# Nanobody design against an actinomycete integrase

The target is an integrase from Actinomycetes, possibly a single domain of the protein.

Target sequence: MRRDIAAAGSAAVAKNGYVTAIDVLLGAGWVRPEKVEDWRRGRAPYLEQVIVASLPKIGAAMRVFRSWAESTGLRPSETVYVSWTRDRRQLRFSKPGDPNIERAYRTLIVE

Starting nanobody (VHH): EVQLVESGGGLVQAGGSLRLSCVASGINFRGHDIAWYRQPPGNERDWVATIESSLPSYADSVKGRFTVSRDNAKNTLYLQMNSLEPEDTATYYCWDDKLKIWGQGTLVTVSS

Folding the sequences together gives this model.
Amino acid sequence: MRRDIAAAGSAAVAKNGYVTAIDVLLGAGWVRPEKVEDWRRGRAPYLEQVIVASLPKIGAAMRVFRSWAESTGLRPSETVYVSWTRDRRQLRFSKPGDPNIERAYRTLIVE
Amino acid sequence: EVQLVESGGGLVQAGGSLRLSCVASGINFRGHDIAWYRQPPGNERDWVATIESSLPSYADSVKGRFTVSRDNAKNTLYLQMNSLEPEDTATYYCWDDKLKIWGQGTLVTVSS
Repeated sequence: MRRDIAAAGSAAVAKNGYVTAIDVLLGAGWVRPEKVEDWRRGRAPYLEQVIVASLPKIGAAMRVFRSWAESTGLRPSETVYVSWTRDRRQLRFSKPGDPNIERAYRTLIVE
Repeated sequence: EVQLVESGGGLVQAGGSLRLSCVASGINFRGHDIAWYRQPPGNERDWVATIESSLPSYADSVKGRFTVSRDNAKNTLYLQMNSLEPEDTATYYCWDDKLKIWGQGTLVTVSS
């Protein structure tokens, strides 16, 4: 897990200049790009509904991603995710919408 | 002061092409999601295209005809529009999700 997340994170930073939690989930193969798009379009109520992994496994991956990010010396940055719709509603990641879980998903690493 | 400025709009015949630019000033836009929207005359603003982490996404109506890209060094988002149709006539805007700001828009008119 840690080696795979570090590789995915490093590759995304090299390619894009930043990496998101969603990039990590895509790199792990736990969500398909088309399902992320469904969520972005407001077709899913929260991202974890379309992730093909258990909640404990996702939680472990998020902790590993945060730990890896801290080791890089790159800056964390908090963003927002809005739907690709006319009303641009803020998207939810988890079923309960816990602010700490939601913030973890919205925190990306910028070179 | 942070601004998004669209350019490249104009009058073009159906079947033609245009390239729009959206320049972000006052920020380094790495890690920002900046998207293209369009507002047809008398209608609401509809999402057109976004590029996230080098993964482009398109509204169904433009898929295969439009290409979105970004140049982080120039803080610029591009929209290459090919095979333009009269229903593509709209004011095209950039939107930054993080800052919740719009650009001023650039008008595209596609004549039949």

The site spans helices bearing D23, E37, R40 and R41, loops bearing Y18, V82, W84, R86 and R88, and a strand bearing V110. The binder meets it with its three CDR loops and part of its framework. Numbering is sequential along each chain rather than by an antibody scheme.

Every structure and binding outcome here is computed, not measured. Each round changes the baseline, the best binder so far.

## Round 1: R30W/D97N

R30W/D97N appears inconsequential for predicted binding. In CDR1, R30 forms a salt bridge with target E111, whereas tryptophan lies against target N16 and G17. In CDR3, neutral N97 retains contact with target V82 but gives up the salt bridge to target R40. Either these charge pairs contribute little or the new packing offsets their loss. The starting design remains the baseline.

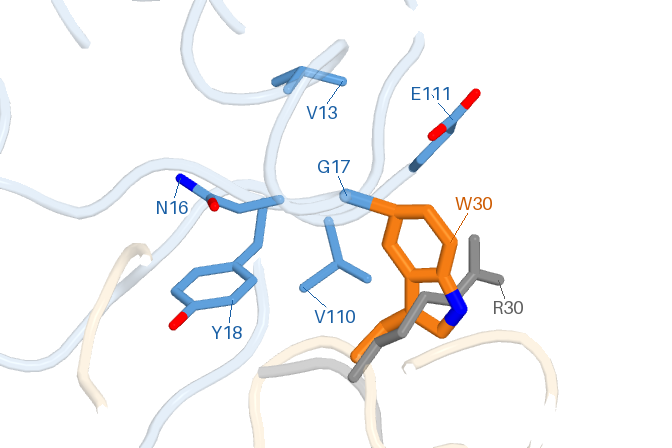
R30W near target N16, G17 and E111, with the old side chain gray, the new one orange and target residues blue. In every panel, a dashed line is a polar contact in that particular model; a bond that most other predictions lack is treated as absent in the text.

## Round 2: R30E/D97Y

The likely effect of R30E/D97Y is much weaker binding, and neither change is kept. No reliable complex is predicted. Glutamate could repel target E111, the partner of R30, while tyrosine removes the charge that paired with target R40. Round 1 tolerates losing both salt bridges, so their loss alone seems an insufficient explanation.

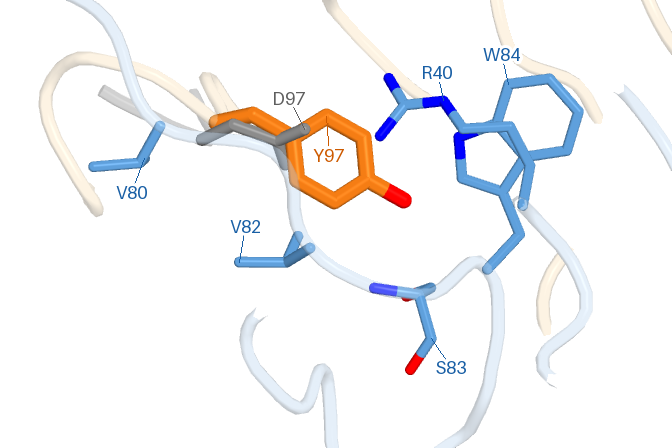
D97Y overlaid on the baseline pose, near target R40, V82 and W84.

## Round 3: S53H/S54K

With S53H/S54K, predicted affinity worsens sharply and the baseline stands. In CDR2, S53 hydrogen-bonds to target Y18 and D23, and S54 to target N16. The variant cannot be placed with confidence, perhaps because larger side chains disturb this close polar fit.

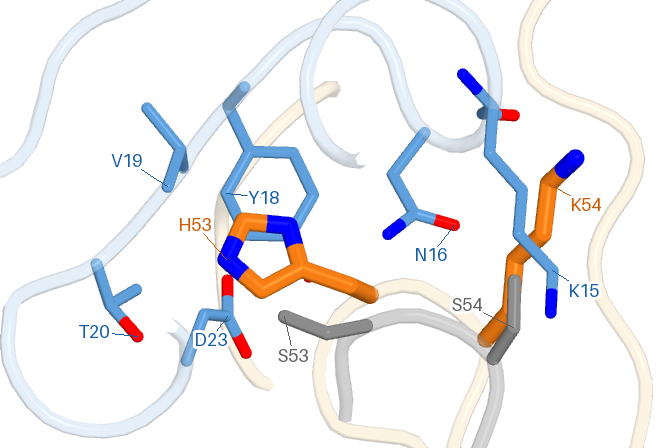
S53H/S54K overlaid on the baseline pose, near target N16, Y18 and D23.

## Round 4: Y58T/D97V

Y58T/D97V appears beneficial to predicted binding and becomes the baseline. CDR2 position 58 keeps its hydrogen bond to target R41, which uses the binder's backbone and so needs no tyrosine. V97 exchanges the salt bridge with target R40 for packing against target V80 as well as V82, a nonpolar patch that plausibly suits valine. Framework Y37 and W47 also gain contacts with target T85, while binder T50 loses its hydrogen bond to target W84.

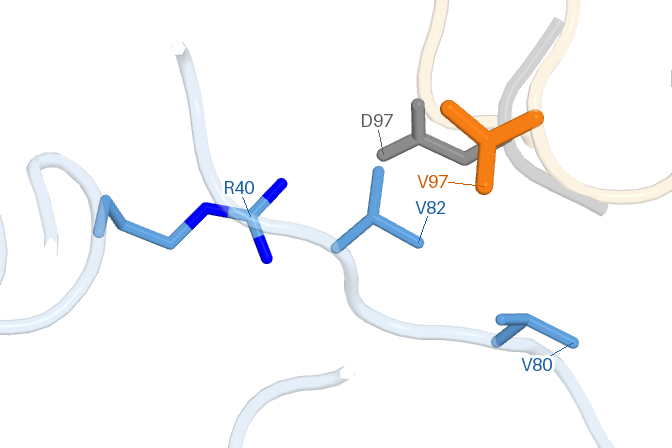
D97V beside target R40, V80 and V82.

## Round 5: G31R/L55R

The expected effect of G31R/L55R is stronger binding, and both changes enter the baseline. In CDR2, R55 preserves the leucine's contact with target L26 and adds a salt bridge to target D23, as its long aliphatic stem and charged tip allow. In CDR1, G31 only grazes the target, whereas R31 rests on target V110, albeit near the like charge of target R75. The gains apparently outweigh this and the loss of the salt bridge from binder D33 to target R40.

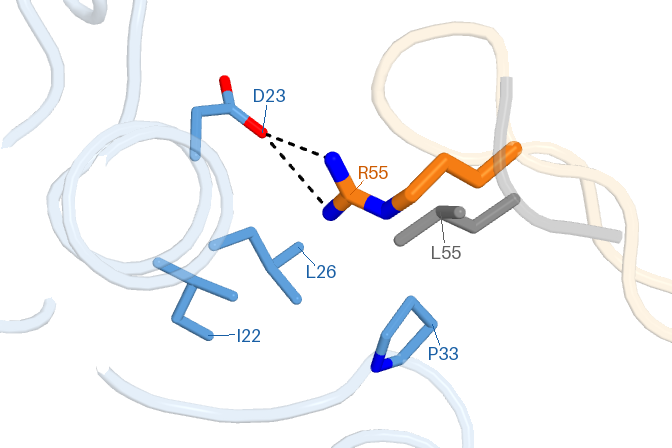
L55R beside target D23, L26 and P33.

## Round 6: R30M/R55T

For R30M/R55T, computed affinity falls steeply, and the pair is discarded. The binder adopts another pose in which neither new residue makes a stable contact. R30 by now only brushes the target, so the likelier cause is that short, neutral threonine cannot replace R55 against target D23 and L26.

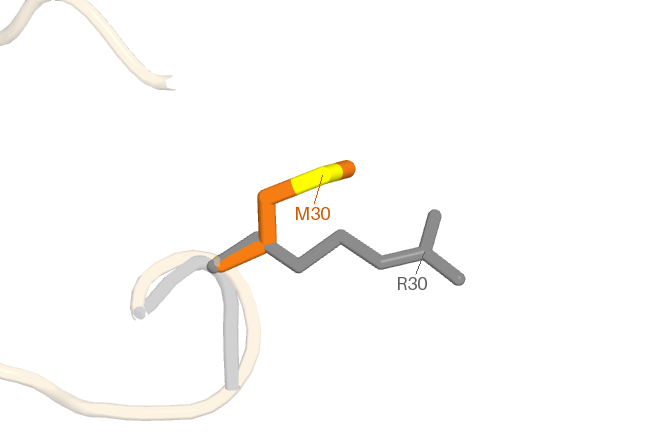
R30M with the old binder overlaid on the new pose, where no target residue is near enough to draw.

## Round 7: S54R/S57K/W95R/V97L

S54R/S57K/W95R/V97L appears highly detrimental to predicted binding and is not retained. No dependable pose emerges. In the baseline, S54 touches target K15 and N16, S57 target W84, W95 target R88 and V97 target V82. Three added positive charges may be repelled by this basic surface, particularly where arginine replaces the CDR3 tryptophan against target R88.

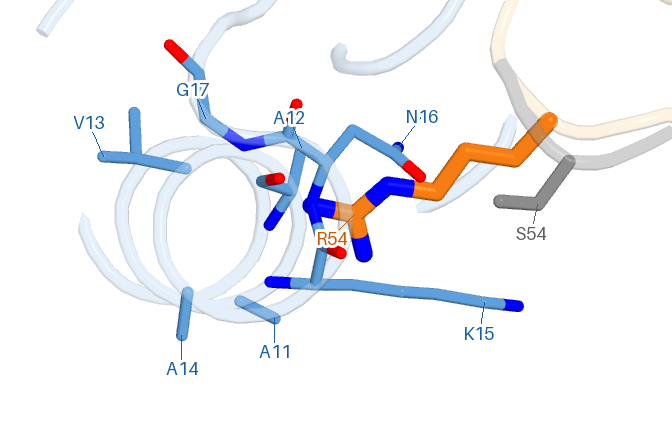
S54R overlaid on the baseline pose, near target K15, N16 and G17.

## Round 8: R31Y/R55L/V97D/K98H

R31Y/R55L/V97D/K98H is expected to weaken binding greatly, leaving the baseline unchanged. Y31 lies on target G17, Y18 and E111 instead of V110. L55 loses the salt bridge to target D23, and D97 regains one to target R40 at the expense of packing on target V82. Position 98 in CDR3 stays marginal. Undoing two previously adopted changes may account for part of the decline.

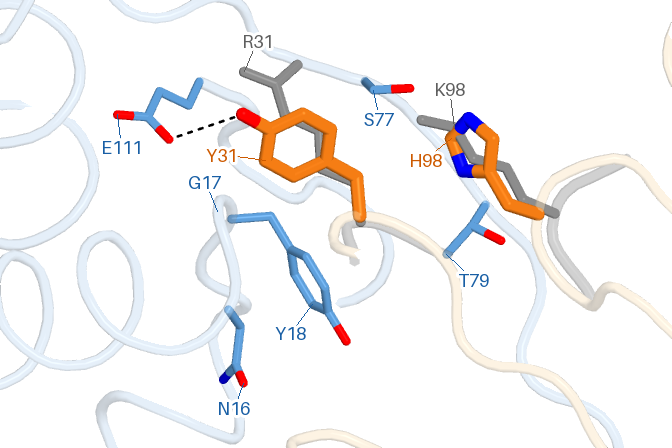
R31Y/K98H near target Y18, T79 and E111, with the old binder overlaid on the new pose.

## Round 9: R30Y/S53V

After R30Y/S53V, modelled affinity is far lower, and the baseline holds. Y30 gains a hydrogen bond to the backbone of target N16, where R30 offered little. V53 packs against target Y18 but loses the serine's hydrogen bonds to target Y18 and D23. Neighbouring S54 and R55 also lose contacts, suggesting a loosened CDR2.

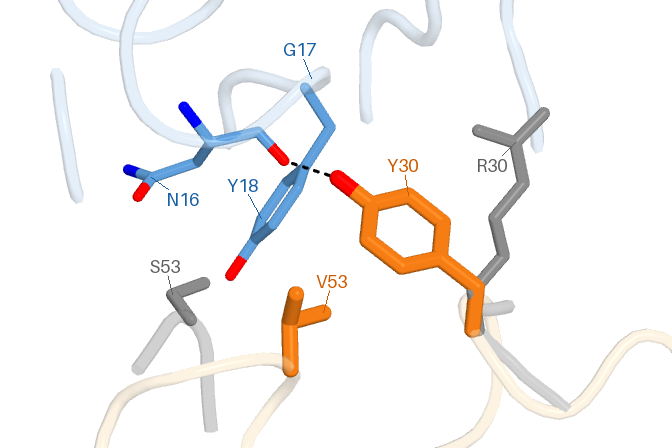
R30Y/S53V near target N16, G17 and Y18, with the old binder overlaid on the new pose.

## Round 10: R31G/S57R

R31G/S57R appears to be very harmful in the model, which yields no trustworthy pose, and is set aside. Glycine removes the side chain resting on target V110, but earlier baselines dock with G31. Suspicion therefore leans toward S57R, which puts a large cation where serine meets target W84, though this change is not tested alone.

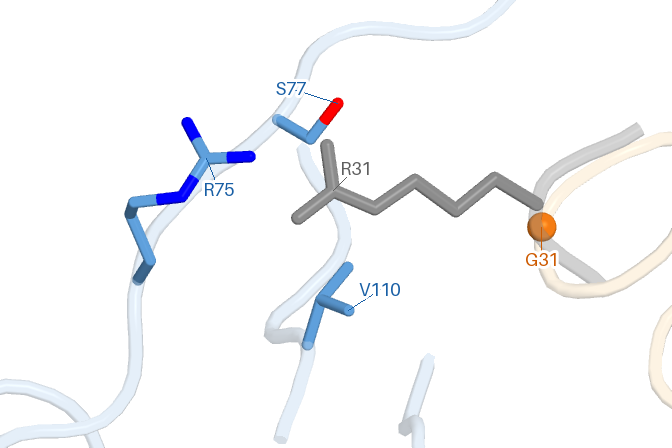
R31G overlaid on the baseline pose, near target R75, S77 and V110.

## Round 11: T50V/E52W/S53E/R55S

The predicted effect of T50V/E52W/S53E/R55S is far weaker binding, so the baseline is retained. The complex is too uncertain to assign new contacts. These CDR2 changes remove the charges that pair E52 with target R40 and R55 with target D23, and replace the serine bonded to D23 with a potentially repulsive acid. Valine is similar in size to T50, which lies on target W84, and seems the mildest change.

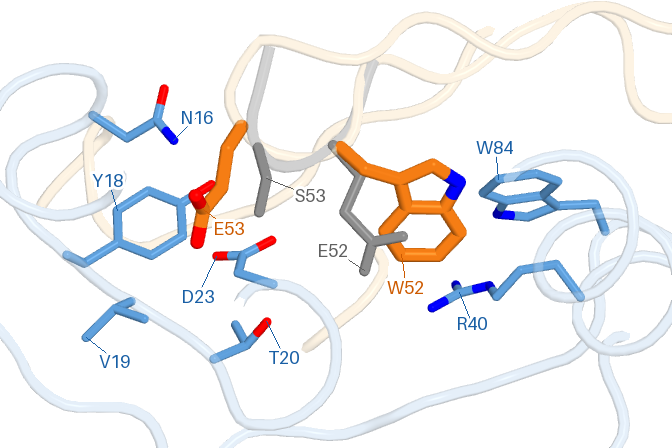
E52W/S53E overlaid on the baseline pose, near target Y18, D23, R40 and W84.

## Round 12: T50E/R55K/S57H/K98L

With T50E/R55K/S57H/K98L, expected affinity drops heavily, and none of the changes is adopted. E50 gains a salt bridge to target R40 and a hydrogen bond to target W84. H57 still touches W84, and L98 remains peripheral. However, K55 holds neither target D23 nor L26, and binder E44 and W95 lose their packing on target R86 and R88. Positive charge alone may not reproduce the role of R55.

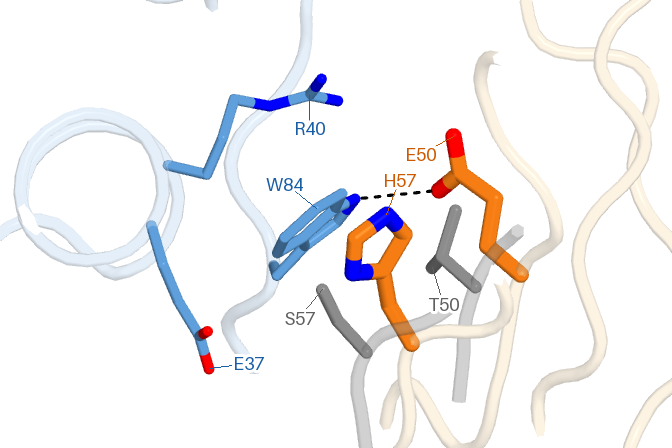
T50E/S57H beside target E37, R40 and W84.

## Round 13: T58R/K98E

T58R/K98E appears strongly unfavourable to predicted binding and is rejected. No convincing pose is found. Arginine would add positive charge where T58 bonds to target R41, possibly causing repulsion. K98 only skims target S77, E78 and V80, but glutamate there could be repelled by E78.

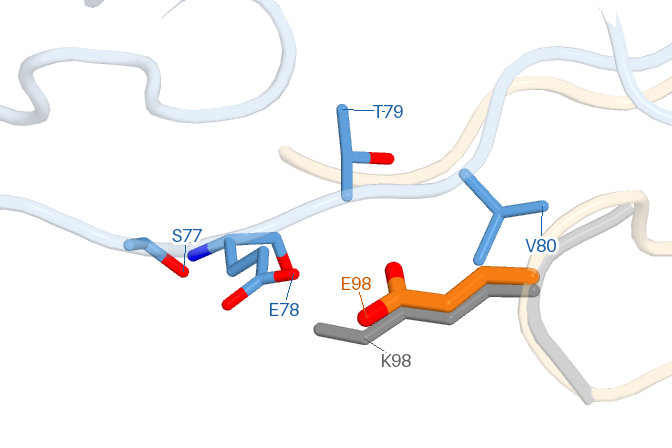
K98E overlaid on the baseline pose, near target S77, E78 and V80.

## Round 14: E52W/S54L

The likely effect of E52W/S54L is a large loss of binding, and the baseline persists. The model cannot settle on a pose. Tryptophan cannot replace the salt bridge from E52 to target R40, nor can leucine supply the serine's hydroxyl for target N16. Both also add bulk to CDR2.

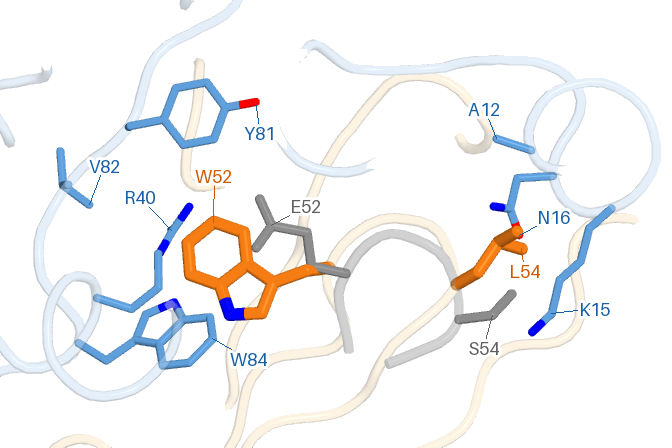
E52W/S54L overlaid on the baseline pose, near target K15, N16, R40 and W84.

## Round 15: S53R/W95T

For S53R/W95T, predicted affinity is much worse, and the pair is dropped. R53 trades the serine's hydrogen bonds for packing on target N16 and Y18 and a salt bridge to target D23. Binder R55 loses its own bridge to D23, so the arginines may compete. T95 hydrogen-bonds to target R88 but lacks the broad ring that lay against it.

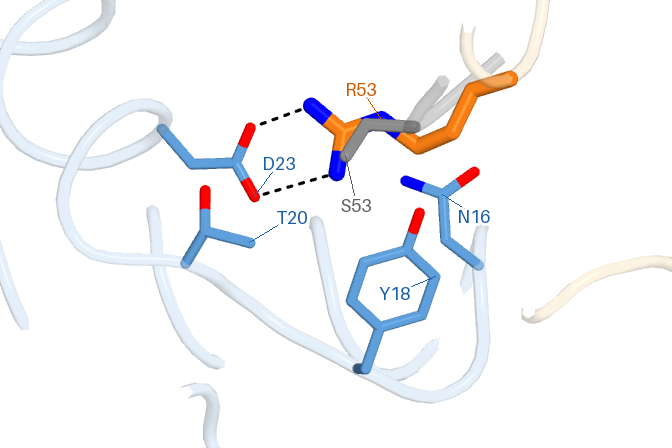
S53R beside target N16, Y18 and D23.

## Round 16: R31I/E52D/V97F/K98N

R31I/E52D/V97F/K98N appears beneficial to computed binding and forms the new baseline. I31 packs against target Y18 and V110 without placing a positive charge near target R75. The shorter D52 keeps the salt bridge to target R40 and also touches target W84. F97 extends the contact with target V82 to W84 and R88, both good partners for an aromatic ring.

N98 replaces a glancing contact with a hydrogen bond to target T79 and packing on target V80. Binder D33 engages target R40 and W84, although S53 releases target D23. No single change can be given the credit.

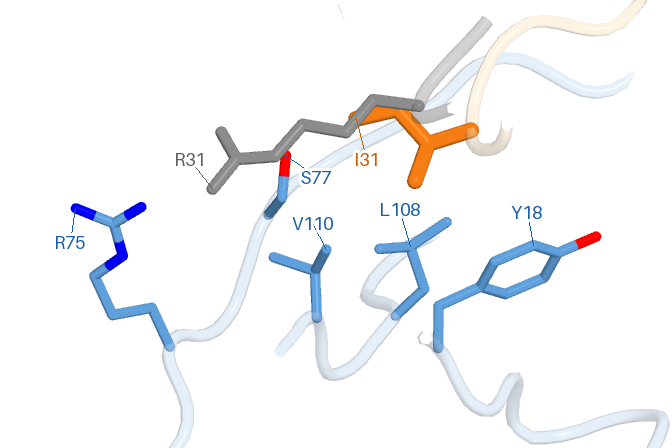
R31I among target Y18, R75, L108 and V110.

## Round 17: N28I/D52E/R55N/S57G

N28I/D52E/R55N/S57G is predicted to weaken binding severely and is not carried forward. The pose shifts, and CDR1 position 28, previously grazing target V110, has no lasting contact. E52 still pairs with target R40 but touches target Y81 instead of W84. N55 lies against target R40 and W84 rather than pairing with D23, and G57 loses the serine's hydrogen bond to target E37. Losing these two polar anchors may permit the shift.

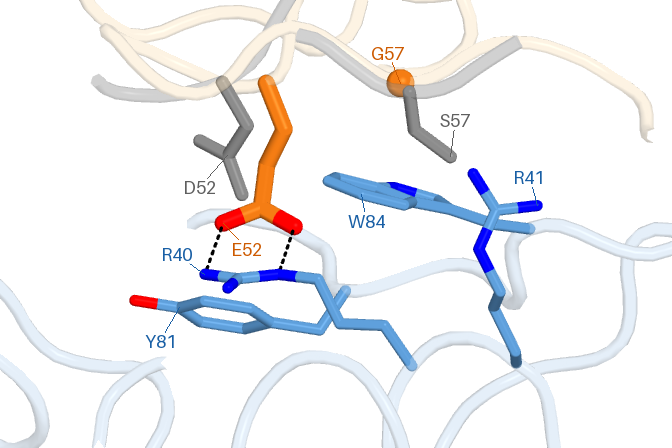
D52E/S57G near target R40, Y81 and W84, with the old binder overlaid on the new pose.

## Final design and requirements of the site

The best design comes from round 16 and carries G31I/E52D/L55R/Y58T/D97F/K98N relative to the start. It is predicted to bind far better than the starting nanobody, with a confidently modelled interface.

Final sequence: EVQLVESGGGLVQAGGSLRLSCVASGINFRIHDIAWYRQPPGNERDWVATIDSSRPSTADSVKGRFTVSRDNAKNTLYLQMNSLEPEDTATYYCWDFNLKIWGQGTLVTVSS

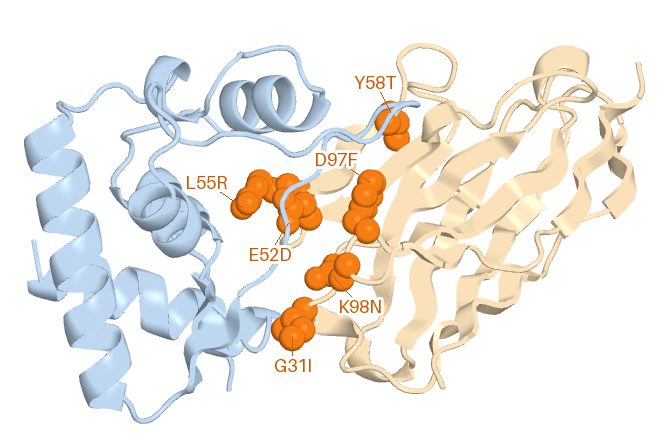
The final complex, with the target pale blue, the binder pale orange and side chains differing from the start as orange spheres.

The predictions favor acidic binder residues opposite the target's arginines: D33 and D52 at R40, D60 at R41 and R43, and D46 at R86. They favor aromatic packing around target W84 and R88, supplied by Y37, W47, W95, F97 and W102, and a nonpolar residue at position 31 against target Y18 and V110. The preferred polar contacts include R55 with target D23, N98 with target T79 and the backbone of position 58 with target R41.

The predictions also favor retaining the small serines at binder positions 53, 54 and 57. Variants that replace these, remove the acid at 52, or replace R55 or W95 all fare poorly, as do those adding positive charge at 57 or 58. Because every round combines changes, these preferences remain inferences rather than isolated effects.